Designing a minibinder against a histone domain protein

The target was a histone H2A/H2B/H3 domain-containing protein from Tritrichomonadida.

Target sequence: MFLSGACADNILKTVLPDVTLSSMGLMDLNNGILLLIDRITNNIAPLVEMKAEEVELALHHFLPENLIEAAKTAANAAVQKFTSSGAKIEKCEEKDFPLDDLLSRLREKYHSVRINENTVVYMASCIETAVAELLKACGEKAMTQNRKQISRMDVKWVLANNFEIAPFFT

Starting binder: MKLDFSNLEESIREVREEFDRLLAEGDLEAMADFVKEMARQAIEDYKKGGLSESELRRFLRFMRQLNQRIQALAA

Every structure and effect described here is a prediction from a structural model, plausible but never checked by measurement.

1. We began with A39Q+Q65R, in the binder's second and third helices. The starting design had no reliable docking position, so neither old residue had contacts to speak of. This variant's binding was assessed as stronger in the model, and it became the current lead. Q39 formed a hydrogen bond to target H61, while R65 found no lasting partner. The glutamine's longer, polar side chain may have helped settle the binder, though the changes were not tested separately.

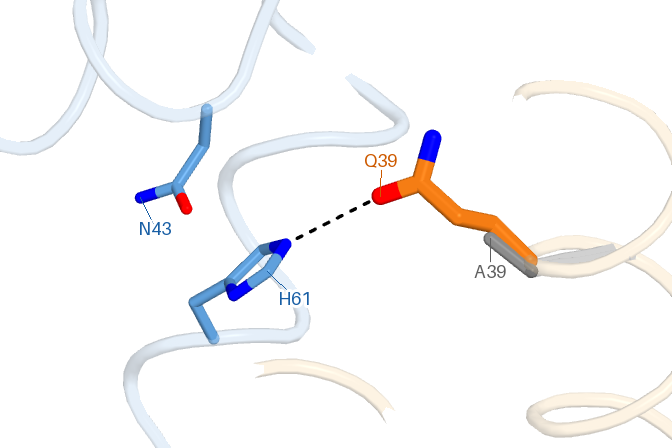
A39Q near target N43 and H61, with the old side chain gray, the new one orange and target residues blue. In every panel, a dashed line is a polar contact in that particular model; some don't hold up in repeat predictions, and the text doesn't count them.

2. Next came E53D+R64Q, both in helix 3, where binder E53 rested against target L63 and R64 against target N43. The likely effect was that predicted binding got neither stronger nor weaker, so we kept the current lead. The shorter D53 only grazed L63, while Q64 stayed against N43 and hydrogen-bonded to it. A small loss and a small gain may have cancelled.

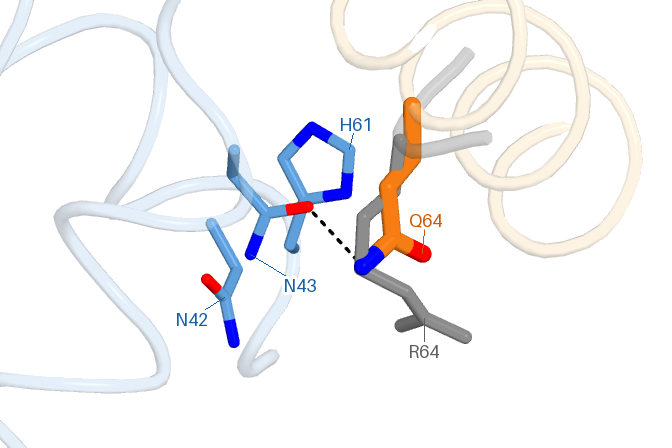
R64Q beside target N42, N43 and H61.

3. In R40L+R57K, the old R40 of helix 2 only brushed target L57, and R57 of helix 3 leaned on target L63. The model flagged probably no difference in affinity, and neither change was kept. L40 packed against L57, but K57 nearly lost L63. Binder K36 also switched its salt bridge from target E54 to E53, and binder Q71 moved its hydrogen bond from the backbone of target I44 to that of P46. Contacts seem to have been traded evenly.

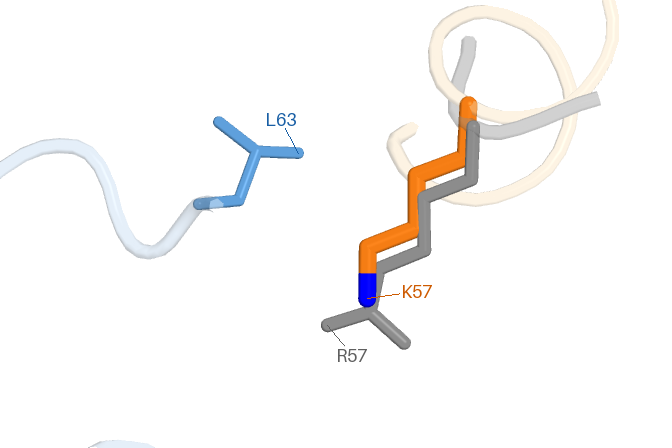
R57K next to target L63.

4. L60M+N67I changed helix 3. Binder L60 sat against target H60 and H61, while N67 hydrogen-bonded to the backbone of target N43 and touched I44 and A45. With these changes applied, binding was predicted to be much enhanced, and this became the current lead. M60 kept both histidines, and I67 packed on N43 and I44. Elsewhere, binder L28 reached target L47, and binder K47 lost a salt bridge to target E65. Flexible methionine may fit the rings better, and isoleucine may cover the neighboring surface better than a polar amide, but the credit belongs to the pair.

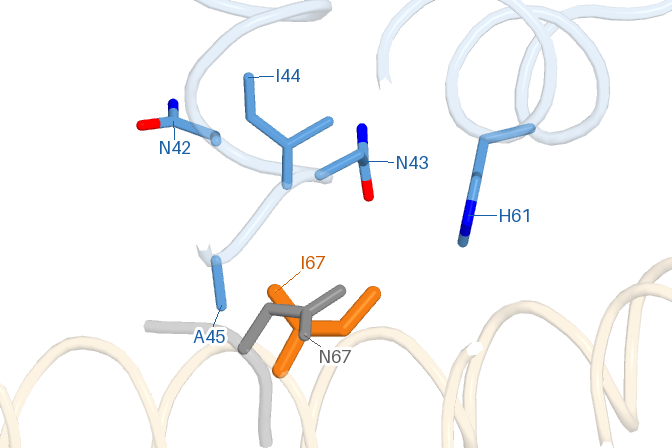
N67I among target N42, N43, I44, A45 and H61.

5. L28F+A32T replaced helix 2 residues that both packed on target L47. The predicted verdict was reduced binding, and we set the design aside. F28 scarcely reached L47, and T32 lay against target A45 instead. A rigid ring and a branched, polar side chain probably fitted around this leucine less snugly than the originals.

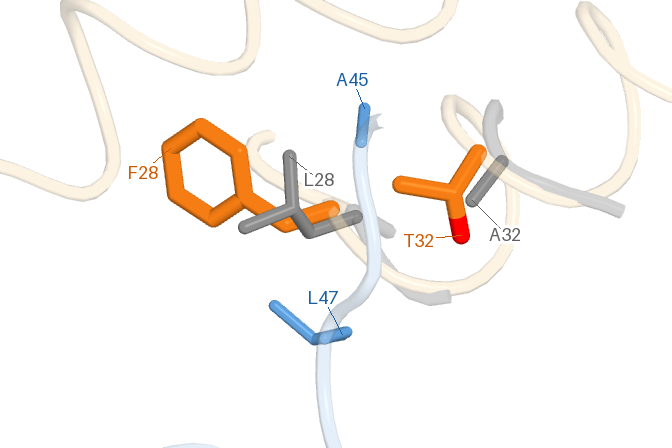
A32T and L28F near target A45 and L47.

6. K36I+Q39F altered the middle of helix 2, where K36 formed a salt bridge with target E54 and lay on L57, and Q39 hydrogen-bonded to target H61. The pair was predicted to make a far looser binder, and it was dropped. The binder docked differently, with I36 on target M1, S23, L26 and M27, and F39 on M1. Neither hydrophobic side chain could supply the polar bonds that had probably helped fix the earlier position.

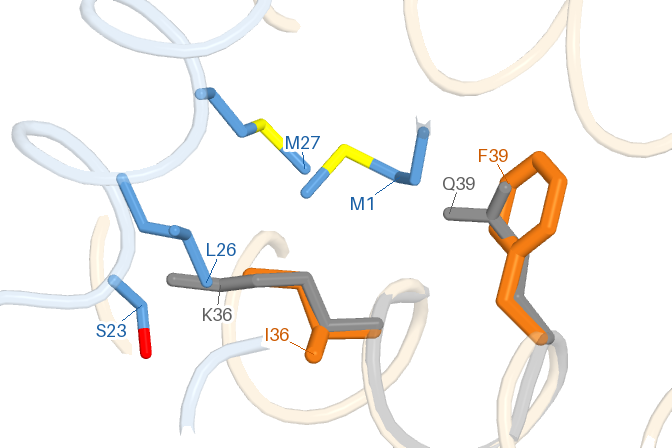
K36I and Q39F near target M1, S23, L26 and M27, with the old binder laid onto the new pose.

7. We then tried I43V+E53L. I43, in helix 2, packed on target H60, and binder E53 by now only skimmed target L63 and P64. This variant's binding was assessed as weaker in the model, so the current lead stood. V43 still touched H60, while L53 had no stable contact. The smaller valine may have covered the histidine less fully, and the leucine offered no evident compensation.

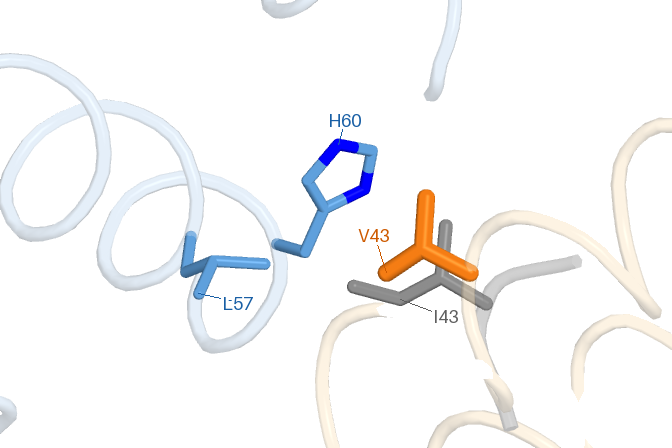
I43V beside target L57 and H60.

8. I43L+K47E paired another change at the H60 contact with a charge reversal in helix 2. Binder K47 had a salt bridge to target E69, though it also lay near the like-charged target K72. The predicted effect was that binding got much weaker, and we kept neither change. L43 still packed on H60, but E47 merely grazed K72. Binder K36 gained a bridge to target E53, and binder E53 met target E65. Placing an acid near target E69 probably hurt, although leucine's different shape may also have contributed.

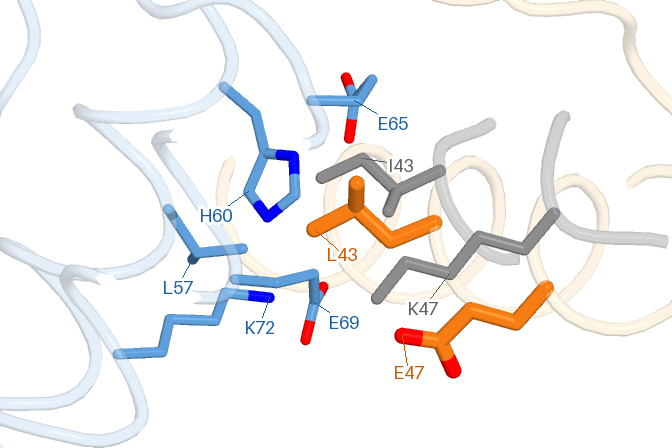
K47E and I43L near target L57, H60, E65, E69 and K72.

9. R40Q+I70G came next. In the current lead, R40 formed a salt bridge with target E53, and I70, in helix 3, packed on target A45. The model flagged a possible large loss of affinity, and the design was discarded. Q40 hardly touched target L57, G70 held no contact, and binder L28 left target L47. Binder K36 picked up target E53 and I67 picked up A45, evidently without making up the difference. Beyond the lost charge and packing, glycine may have loosened the helix.

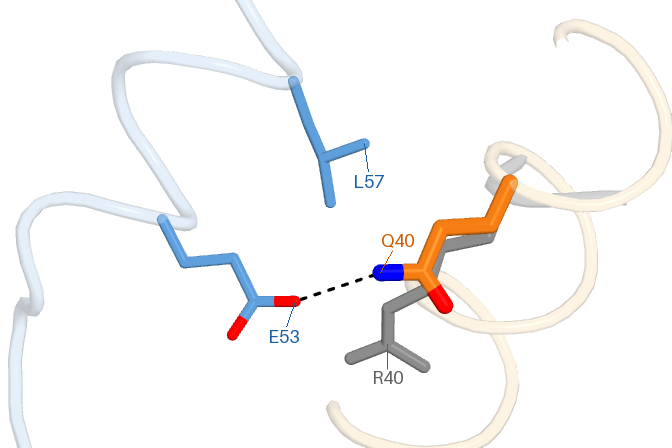
R40Q beside target E53 and L57.

10. I43W+K47E returned to the isoleucine on target H60 and the lysine paired with target E69. With both applied, binding was expected to be much reduced, and the current lead stayed. The model found no dependable placement, so no new contacts could be read. Tryptophan may have been too bulky, but this design shared K47E with design 8, and the charge reversal remained a suspect.

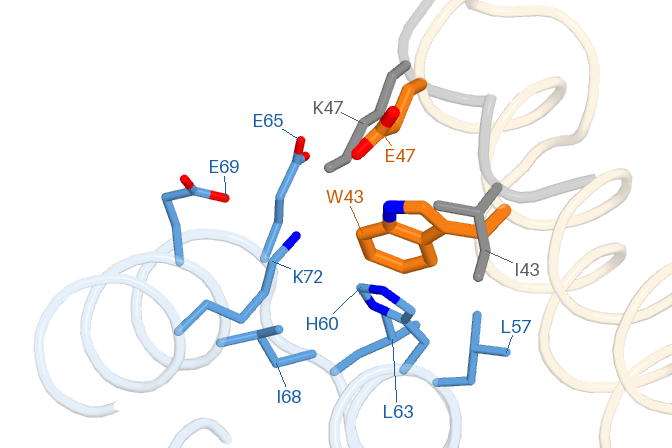
I43W and K47E with target L57, H60, L63, E65, I68, E69 and K72.

11. Q39N+R64G shortened the binder's hydrogen-bond partner for target H61 and the arginine resting on target N43. The predicted verdict was sharply reduced binding, so both were left behind. N39 only brushed H61, and G64 made glancing contact with target N42, N43 and H61. Asparagine has glutamine's amide but apparently lacked the reach, while glycine removed packing and may have destabilized helix 3.

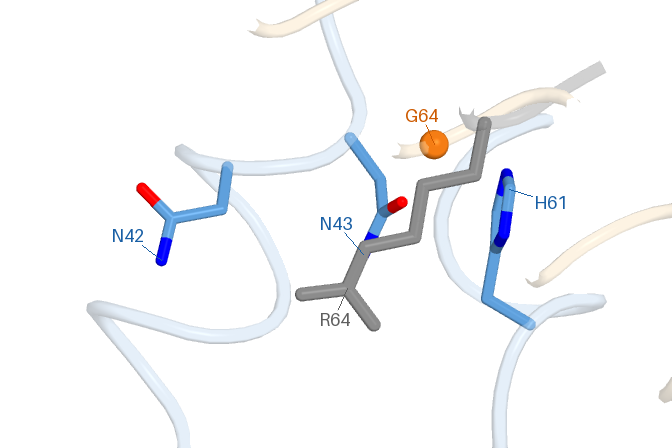
R64G near target N42, N43 and H61.

12. In L28I+K36Q, the old L28 touched target L47, and K36 bridged to target E54 while lying on L57. As modelled, these changes likely made a looser binder, and they were not adopted. I28 still packed on L47, and Q36 kept L57 and hydrogen-bonded to E54. With the partners preserved, the cost may have come from trading a charged bond for a neutral one, or from isoleucine's branching.

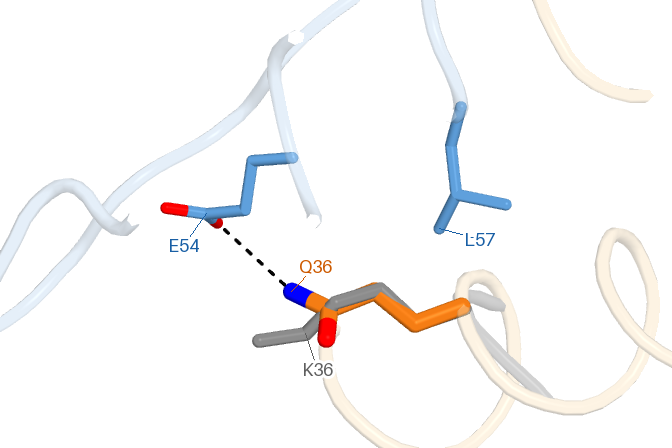
K36Q beside target E54 and L57.

13. K36I+K47S replaced the binder lysines that paired with target E54 and E69. This variant's binding was assessed as far weaker in the model, and we passed over it. The binder shifted again, placing I36 on target M1 and S23, while S47 had no settled partner. Both K36I designs moved to this patch, whereas K36Q stayed put, suggesting that a polar side chain at 36 helped hold the orientation.

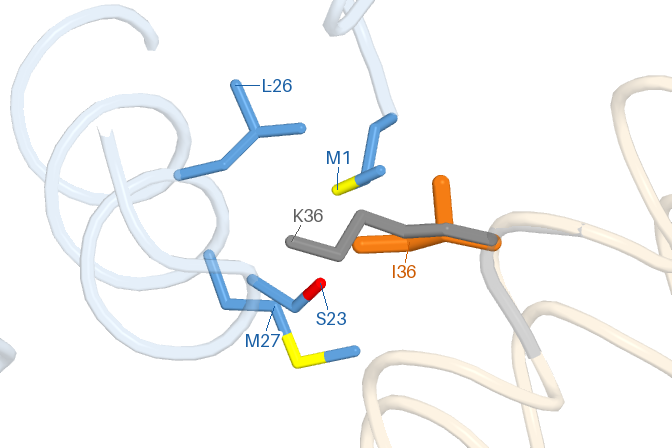
K36I near target M1 and S23, with the old binder laid onto the new pose.

14. R40K+A74R changed the arginine bridging to target E53 and an alanine at the end of helix 3 that just reached target L47. The computed effect was that binding got weaker, so the current lead remained. Yet K40 kept the bridge and packed on target E53 and L57, while R74 lay on L47 and hydrogen-bonded to the backbone of target P46. These contacts did not explain the outcome.

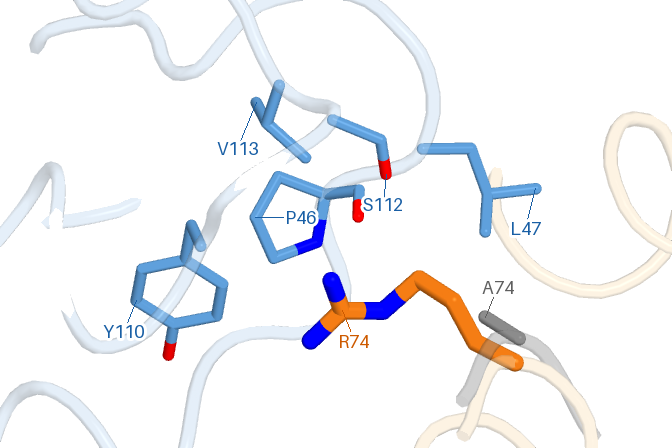
A74R among target P46, L47, Y110, S112 and V113.

15. For A32G+E53K, binder A32 had packed on target L47, and binder E53 had lightly touched target L63 and P64. The model flagged a possible loss of affinity, and neither change went forward. G32 lost its contact, K53 only grazed L63, and binder R64 came away from target N43. Even alanine's methyl group may have mattered, both for packing and for keeping the helix firm.

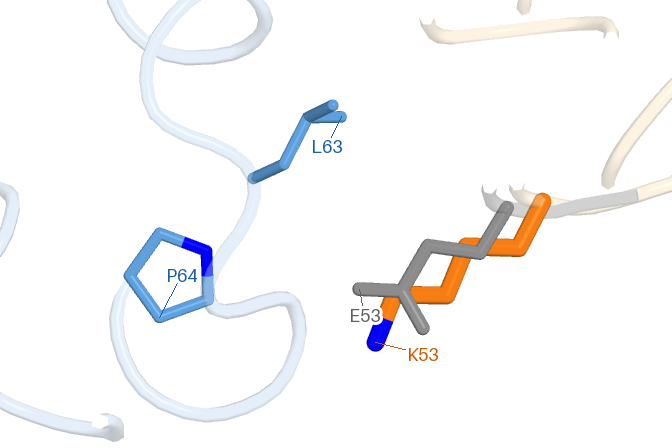
E53K near target L63 and P64.

16. E29L+Y46K changed opposite ends of helix 2, where E29 lay against target L47 and Y46 against target E65. With the pair applied, binding was predicted to be enhanced, and this became the current lead. L29 packed on L47, and K46 formed a salt bridge with E65, although binder K47 lost its bridge to target E69. Each change plausibly suited its partner, putting leucine against leucine and a positive charge against an acid, but their shares could not be separated.

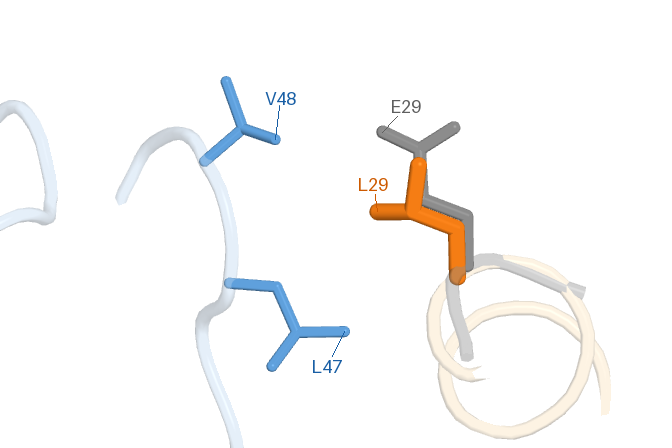
E29L beside target L47 and V48.

Design 16 was the best overall, carrying A39Q+Q65R, L60M+N67I and E29L+Y46K. It had a confidently modelled interface and was predicted to bind far better than the start.

Final binder: MKLDFSNLEESIREVREEFDRLLAEGDLLAMADFVKEMQRQAIEDKKKGGLSESELRRFMRFMRRLIQRIQALAA

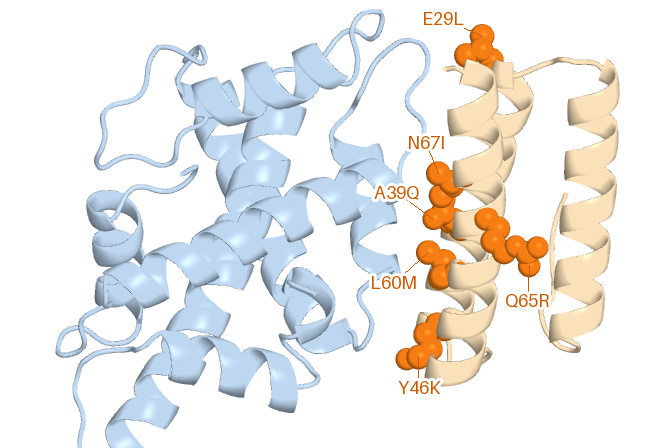
The whole final complex, with the target pale blue, the binder pale orange and side chains that differ from the start as orange spheres.

So what did this target want? Changes always came in pairs, so preferences at single positions are inferences. The predictions favored aliphatic side chains along the target's loop from I44 to L47: binder L28, L29 and A32 around L47, I67 on I44 and neighboring N43, and I70 on A45. Binder Q71 added hydrogen bonds to the nearby target backbone, and R64 to target N43.

At the target's histidines, they favored binder I43 on H60, M60 against both H60 and H61, and a glutamine at 39 long enough to bond with H61. Just beyond, binder L56 and R57 covered target L63. The target's acids were best met by positive charges, with binder K36 on E54, R40 on E53 and K46 on E65. The first two also packed on target L57, although leucine at 40 was tolerated in an early design.

The predictions argued against isoleucine at binder position 36, an acid at 47, extra bulk at 28 or 43, a shorter amide at 39, and glycine at the helical contacts 32, 64 and 70. Overall, they favored snug nonpolar packing on the loop and histidines, with long, positively charged side chains facing the acids.